Researcher: The target is a DeoR-family transcriptional regulator from Enterobacteriaceae: MLTNSAEAIHVLAQSEIKVVSTGGELNKNTLSLQGRITKEIISRYHVDIMVMSCKGLDINSGALDSNEAEAEIKKTMIRQATEVALLVDHSKFDRKAFVQLADFSHINYIITDKSPGAEWIAFCKDNNIQLGVVI

The starting binder is this nanobody: QVQLVESGGGLVQAGGSLRLSCAASGFTSVVWRMEWYRQAPGKEREGVAYILGNGHGTRYADSVKGRFTISRDNAKNTVYLQMNSLKPEDTAVYYCNVIAISMRTGLTEYWGQGTQVTVSA

Modelled complex:
Amino acid sequence: MLTNSAEAIHVLAQSEIKVVSTGGELNKNTLSLQGRITKEIISRYHVDIMVMSCKGLDINSGALDSNEAEAEIKKTMIRQATEVALLVDHSKFDRKAFVQLADFSHINYIITDKSPGAEWIAFCKDNNIQLGVVI
Amino acid sequence: QVQLVESGGGLVQAGGSLRLSCAASGFTSVVWRMEWYRQAPGKEREGVAYILGNGHGTRYADSVKGRFTISRDNAKNTVYLQMNSLKPEDTAVYYCNVIAISMRTGLTEYWGQGTQVTVSA
Repeated sequence: MLTNSAEAIHVLAQSEIKVVSTGGELNKNTLSLQGRITKEIISRYHVDIMVMSCKGLDINSGALDSNEAEAEIKKTMIRQATEVALLVDHSKFDRKAFVQLADFSHINYIITDKSPGAEWIAFCKDNNIQLGVVI
Repeated sequence: QVQLVESGGGLVQAGGSLRLSCAASGFTSVVWRMEWYRQAPGKEREGVAYILGNGHGTRYADSVKGRFTISRDNAKNTVYLQMNSLKPEDTAVYYCNVIAISMRTGLTEYWGQGTQVTVSA
């Protein structure tokens, strides 16, 4: 797993899962590692799953983000992963953002905090996306 | 509460077969990977086989390839390990490992208590 979560790194330290840090400076408010990752460095890793967030989901436009540089880094991570999971809260469904991060053909899982409604449930089913709701 | 219940271990003669089961319950999120590990006395724990959700693949340790088959029943959240052509070297405690997708940390790992497999010569 490739992650910027300090908690994920700590929790998974004793696991059999290979965990790769994005590196960078710890933001103590978010407990996340922040900083630049070059496409070259990321391209040296293969991960079983990429777990990421985005700024919006749109059925026609895919997963969307607000920053082109971050979107290019995430696209490179997606290419190095066997599977891709999106972690989004319910506010991200039917939201547009500046740049496309991925189309849904690259997405295997969507995990959210509230059911996104029947259209999204049907879309995920039709596109072999496993939708999970975590309360 | 998350529970992993392993079954199907026991004593078997070399060349025999066993089928291990691990029933996973109490998950509120998506189960991403189910895996079998084993640990023989005095050795490090090793991965035996895993299976991914959404049918994206299986992987086997070289020492079990062609003899062991992993499968899962997604409706029951149950993983199986069919062990054929068993050898004394396969004697170990076999552990179920389940990885779920987590909103907070990305992934959460769970372990079963283990089931003994003993292969006599």

Where do they meet?

Modeller: All structures and binding effects here are computed, and none is measured. Numbering is sequential along each chain, not an antibody scheme.

The binder's CDR3 lays Ile101 and Met103 across a largely hydrophobic sheet that includes target Ala85, Leu87, Tyr109 and Ile111, while its Leu107 meets target Met1, Ile17 and Ile49. In CDR1, Val30 rests on the same sheet, Trp32 hydrogen-bonds to target Glu83, and Arg33 forms a salt bridge with target Asp48.

Researcher: Does mutating the binder's Ile101 to Val and Leu107 to Ala gain affinity?

Modeller: No, predicted affinity falls sharply against the parent, meaning the best design so far. The variant cannot be placed reliably on the target. Both side chains shrink, which plausibly leaves the hydrophobic surface poorly covered.

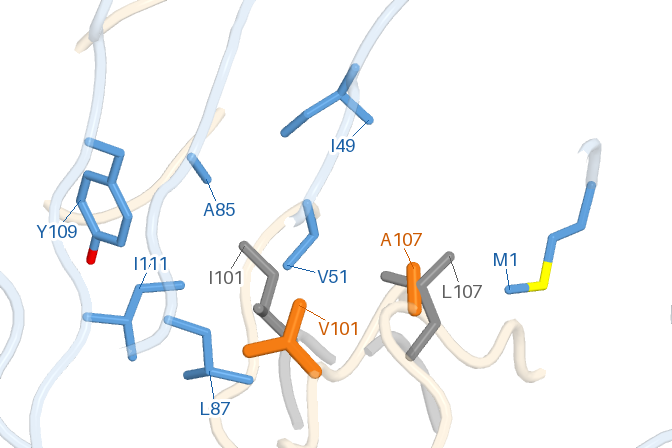
Ile101 to Val and Leu107 to Ala, with old side chains gray, new ones orange, and target residues including Ile49 and Ile111 blue. Each close-up shows one of several predicted models, with close polar atoms joined by dashes; the text counts only contacts that most of the models share.

Researcher: Is Thr28 to Ile with Leu107 to Ser deleterious?

Modeller: Yes, severely so in the prediction, which finds no dependable binding mode. Thr28 in CDR1 only grazes the target, so the likelier cause is a small polar serine replacing leucine among hydrophobic neighbours.

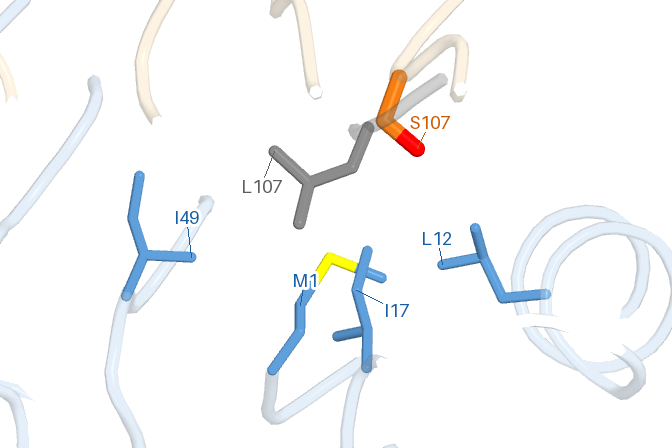
Leu107 to Ser, overlaid on the parent's pose, with target Met1, Ile17 and Ile49.

Researcher: Predict the consequence of Tyr50 to Ala with Leu107 to Phe.

Modeller: Probably weaker engagement, with uncertain placement. Phenylalanine stays hydrophobic but may fit leucine's space poorly. Removing CDR2's Tyr50, which brushes target Asp48, could also matter.

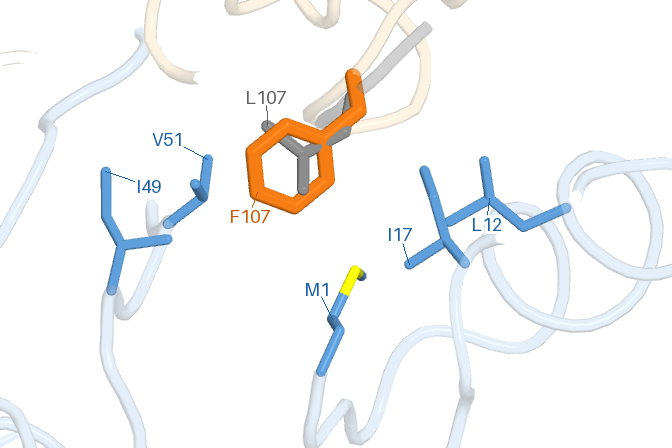
Leu107 to Phe beside target Met1, Ile17 and Ile49.

Researcher: After Ser102 to Leu and Met103 to Glu, how well does it bind?

Modeller: Probably less well. Leu102 stays marginal, like the serine. Glu103 keeps methionine's contacts with target Ile111, Thr112 and Val134 but loses Leu87, and burying a charge there is likely costly.

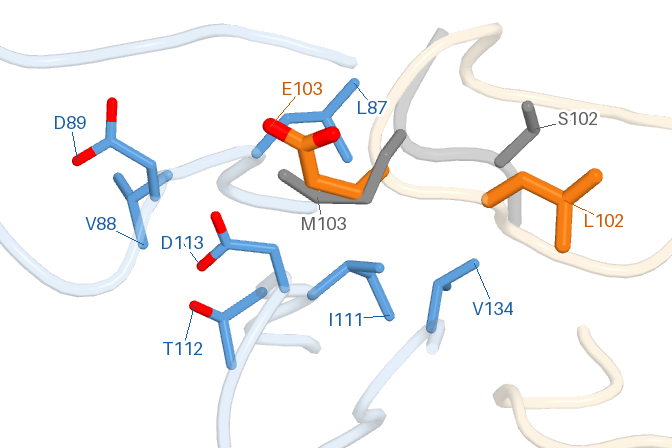
Ser102 to Leu and Met103 to Glu near target Leu87, Ile111 and Val134.

Researcher: Does Ser29 to Gly with Ser102 to Ala improve recognition?

Modeller: No, predicted recognition is about the same. Before and after, binder position 29 only skims target Val134 and its surroundings, and position 102 skims target Leu87, so neither hydroxyl appears important.

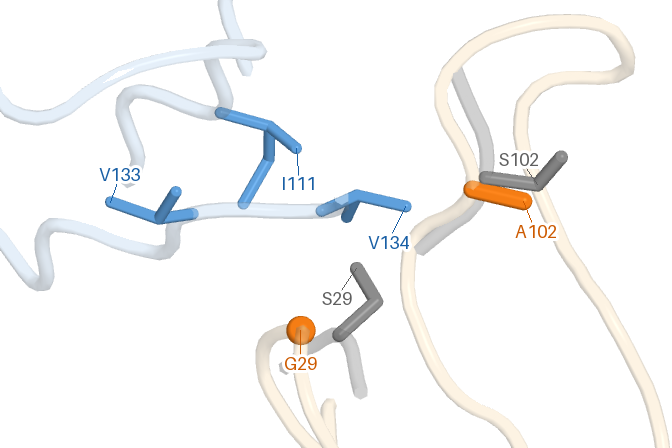
Ser29 to Gly and Ser102 to Ala with target Ile111, Val133 and Val134.

Researcher: Before I order Ser29 to Arg with Ile101 to Glu, does it hurt binding?

Modeller: Yes, predicted binding suffers badly, and no credible complex emerges. Ile101 normally lies against target Ala85, Tyr109 and Ile111, where a carboxylate would shed water with little compensation. The bulky arginine may contribute.

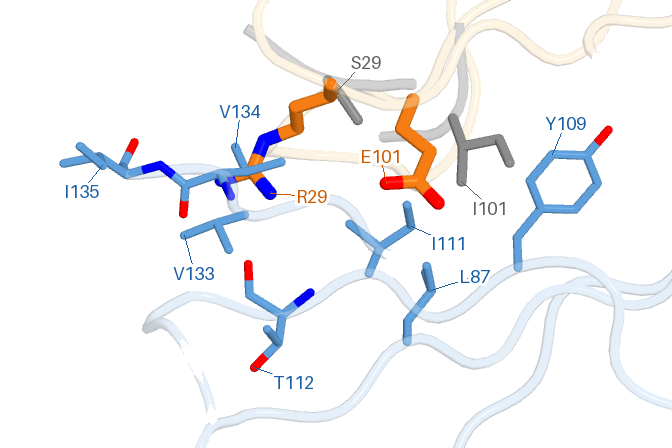
Ser29 to Arg and Ile101 to Glu, overlaid on the parent's pose, with target Tyr109, Ile111 and Val134.

Researcher: Is Thr28 to Val with Glu109 to Trp a gain in affinity?

Modeller: No, modelled affinity is essentially unchanged. Val28 remains peripheral. In CDR3, Trp109 trades glutamate's contact with target Ser15 and hydrogen bond to the Glu16 backbone for contact with Ile17. Binder Ile99 and Leu107 both lose that isoleucine, so gains and losses may cancel.

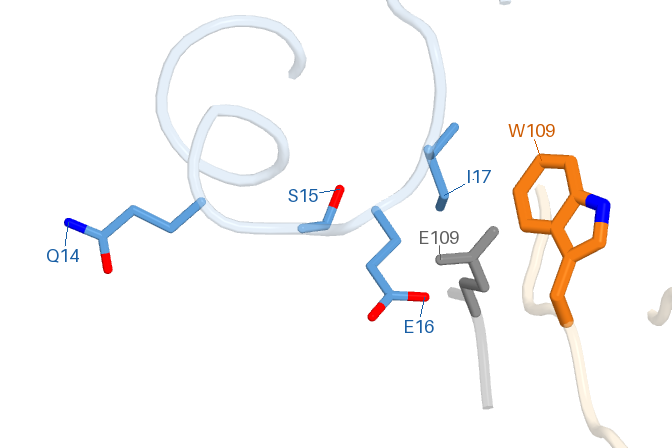
Glu109 to Trp beside target Ser15, Glu16 and Ile17.

Researcher: Are Val30 to Gly, Leu52 to Ile and Met103 to Leu deleterious together?

Modeller: Yes, they are predicted to be. Gly30 largely gives up valine's hold on target Tyr109, Ile111 and Gln130, and binder Arg33 loses its salt bridge. Ile52 in CDR2 stays marginal, while Leu103 keeps methionine's partners and adds target Asp113, making glycine the main suspect.

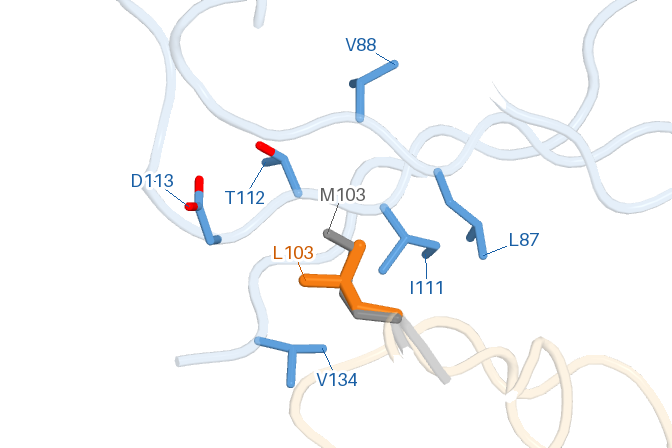
Met103 to Leu among target Leu87, Thr112 and Asp113.

Researcher: What do Val30 to Glu, Thr105 to Glu and Glu109 to His do to engagement?

Modeller: They probably weaken it. The pose is too uncertain to assign a cause, but charges replace both the valine on the target's sheet and the CDR3 threonine against target Ala8.

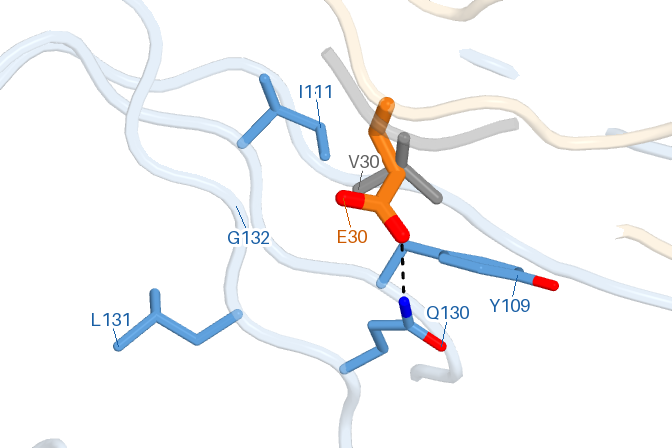
Val30 to Glu near target Tyr109, Ile111 and Gln130.

Researcher: How well does it bind after Tyr50 to His, Met103 to Glu and Gly106 to Ala?

Modeller: Probably less well, with no trustworthy placement. Binder Tyr50 and Gly106 make only glancing contacts in the parent. Glutamate again replaces the well-packed Met103, a plausible cause though not an isolated one.

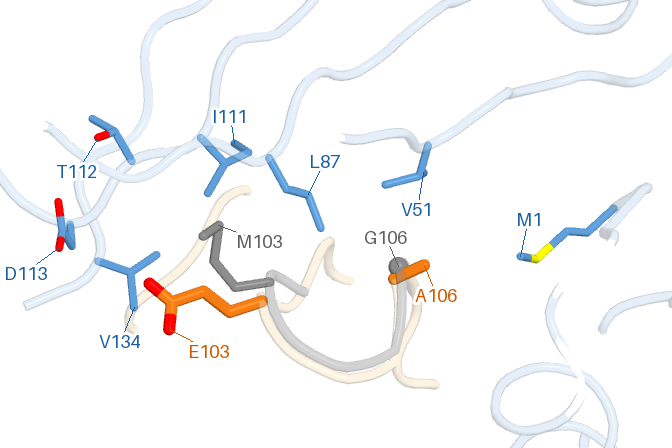
Met103 to Glu and Gly106 to Ala with target Val51, Leu87 and Ile111.

Researcher: Do Ile101 to Lys, Thr105 to Ala and Leu107 to Ile improve recognition?

Modeller: No, computed recognition worsens greatly, leaving the new contacts unknown. Lysine brings charge to the hydrophobic sheet, and isoleucine, branching nearer the backbone, may not reproduce leucine's fit.

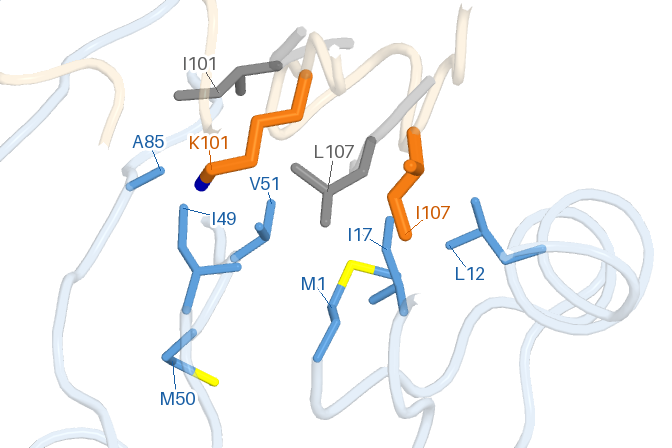
Ile101 to Lys and Leu107 to Ile, overlaid on the parent's pose, with target Ile17, Ile49 and Ala85.

Researcher: Before Val30 to Gly with Leu52 to Val goes on the order sheet, does it hurt?

Modeller: Yes, binding is expected to suffer. Binder position 52 hardly reaches target Glu83 either way, while Gly30 loses target Tyr109 and only brushes Ile111 and Gln130. That again suggests position 30 needs a side chain.

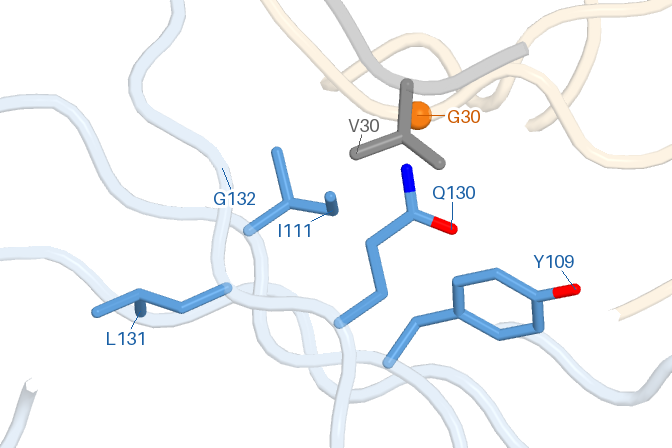
Val30 to Gly opposite target Tyr109, Ile111 and Gln130.

Researcher: Does Thr28 to Ala with Ser102 to Ala raise affinity?

Modeller: No, predicted affinity holds about level, and the starting design remains the parent. Both positions keep their faint contacts, 28 with target Val133 and Val134, and 102 with target Leu87.

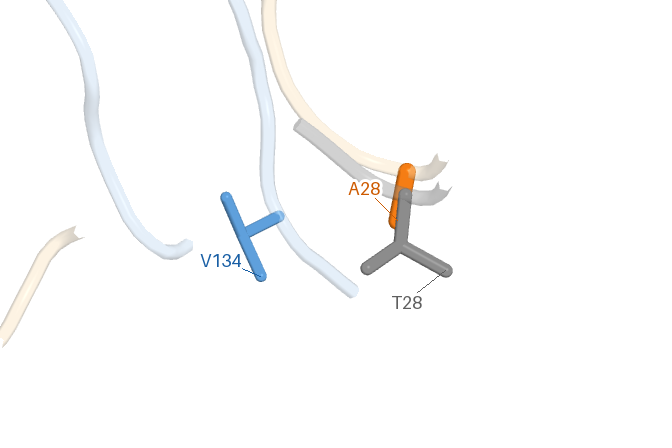
Thr28 to Ala beside target Val134.

Researcher: Is Ile101 to Phe with Gly106 to Tyr deleterious?

Modeller: No, it is predicted to be advantageous, and this variant becomes the parent. Phe101 keeps isoleucine's partners and adds target Ile49. Where glycine offered almost nothing, Tyr106 lies against target Glu7, Ala8 and Val51 and hydrogen-bonds to that glutamate. The gains apparently outweigh losing binder Arg104's salt bridge to target Glu7 and the contacts with target Glu16.

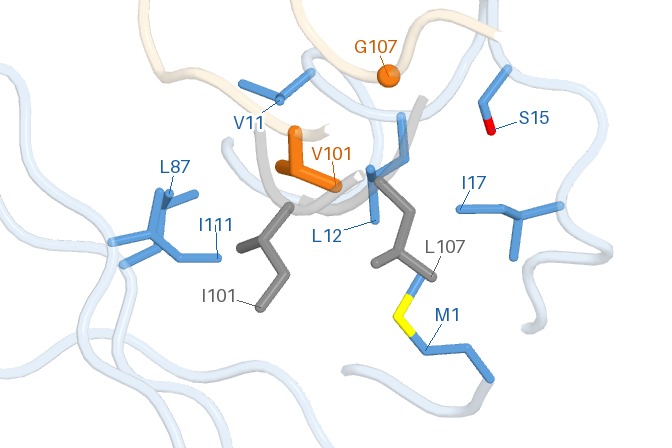
Ile101 to Val and Leu107 to Gly with target Met1, Ile17 and Ile111.

Researcher: Going back to the starting design, predict the consequence of Ile101 to Val, Leu107 to Gly and Glu109 to Thr, the variant that precedes that change of parent.

Modeller: Probably much weaker engagement, without a settled pose. Trimming binder positions 101 and 107 together likely strips away hydrophobic contact again. The mutations carried forward are Phe101 and Tyr106.

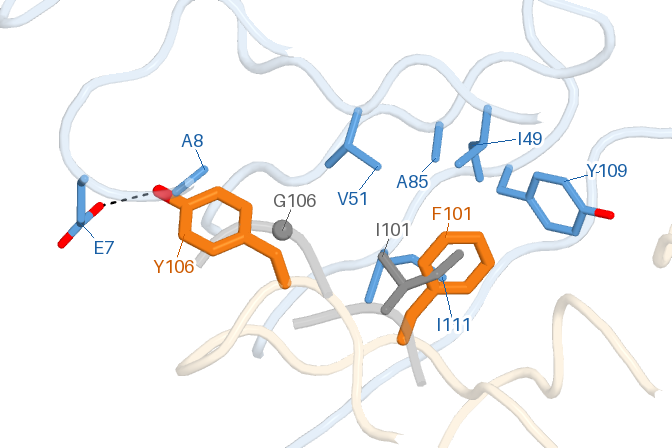
Ile101 to Phe and Gly106 to Tyr with target Glu7, Ala8, Ile49 and Tyr109.

Researcher: After Val30 to Phe, Leu52 to Asn and Phe101 to Ile, how well does that new parent bind?

Modeller: Probably better, and all three carry forward. Phe30 keeps valine's partners and reaches target Gly132. Asn52 turns a nonpolar contact with target Glu83 into a hydrogen bond. The restored Ile101 touches target Val51 and Ile111, so a ring seems unnecessary there. No single mutation can take the credit.

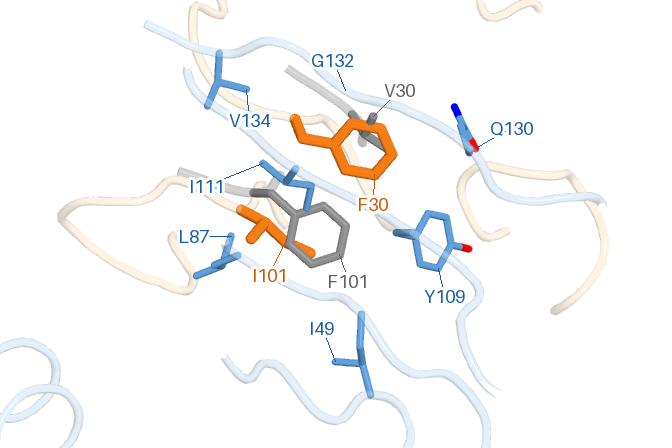
Val30 to Phe and Phe101 to Ile with target Tyr109, Ile111 and Gly132.

Researcher: Does Tyr106 to Gly with Glu109 to Leu improve recognition?

Modeller: No, predicted recognition worsens. Glycine forfeits tyrosine's hydrogen bond to target Glu7 and its packing there and against Met1, Ala8, Val11 and Leu87. Leu109 sits more closely on target Glu16 and Ile17 than glutamate does, apparently without compensating.

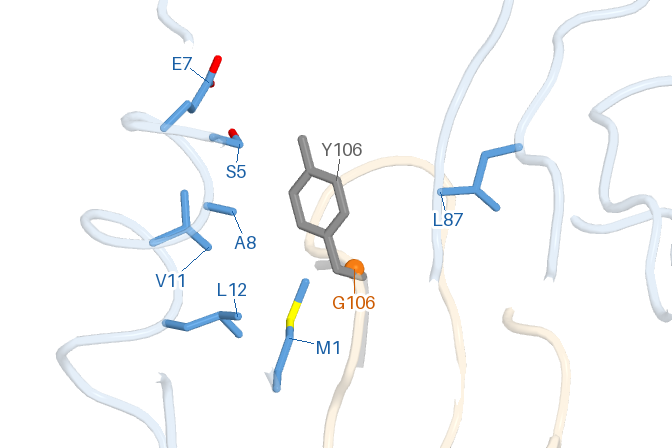
Tyr106 to Gly beside target Glu7, Ala8 and Val11.

Researcher: Before I order Ile101 to Met with Met103 to Leu, does it hurt binding?

Modeller: No, it is predicted to be essentially neutral, so the parent stays. Met101 keeps target Ile111 and exchanges Val51 for Ile49, Ala85 and Tyr109. Leu103 exchanges target Asp89 for Leu87 and Asp113. Both sites seem to accept another sizeable hydrophobic residue.

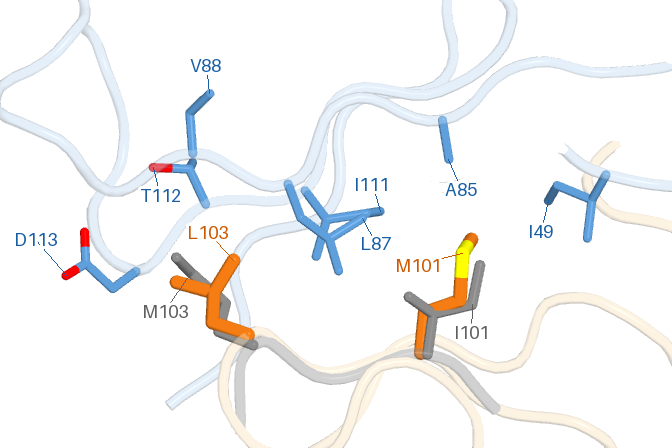
Ile101 to Met and Met103 to Leu with target Ile49, Leu87 and Ile111.

Researcher: Which design is best overall?

Modeller: The one carrying Val30 to Phe, Leu52 to Asn and Gly106 to Tyr, predicted to bind far better than the start, with a confidently modelled interface: QVQLVESGGGLVQAGGSLRLSCAASGFTSFVWRMEWYRQAPGKEREGVAYINGNGHGTRYADSVKGRFTISRDNAKNTVYLQMNSLKPEDTAVYYCNVIAISMRTYLTEYWGQGTQVTVSA

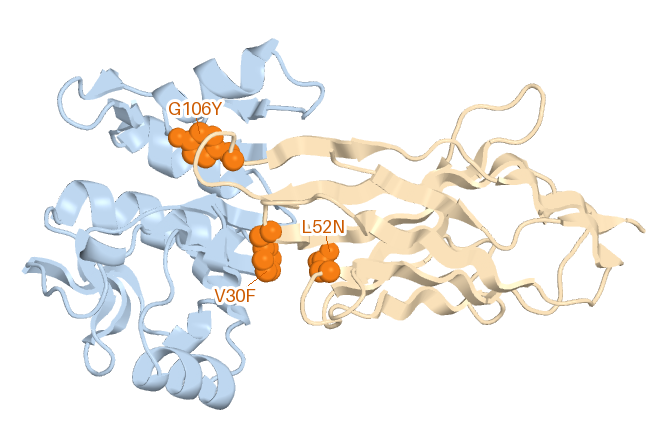
The final complex, with the target pale blue, the binder pale orange and side chains that differ from the start as orange spheres.

Researcher: What does this target want from a binder?

Modeller: The predictions favor hydrophobic coverage of its sheet: Phe at binder position 30, Ile, Met or Phe at 101, and Met or Leu at 103. They favor Tyr106 against the target's helix and keeping Leu107, since every variant replacing it fares worse, though always alongside other mutations. Around that core, binder Trp32 and Asn52 hydrogen-bond to target Glu83, and binder Arg33 pairs with target Asp48.

They argue against charge at binder positions 30, 101 and 103, glycine at 30 or 106, and small residues at 107. Modest swaps at the peripheral positions 28, 29 and 102 are expected to change little.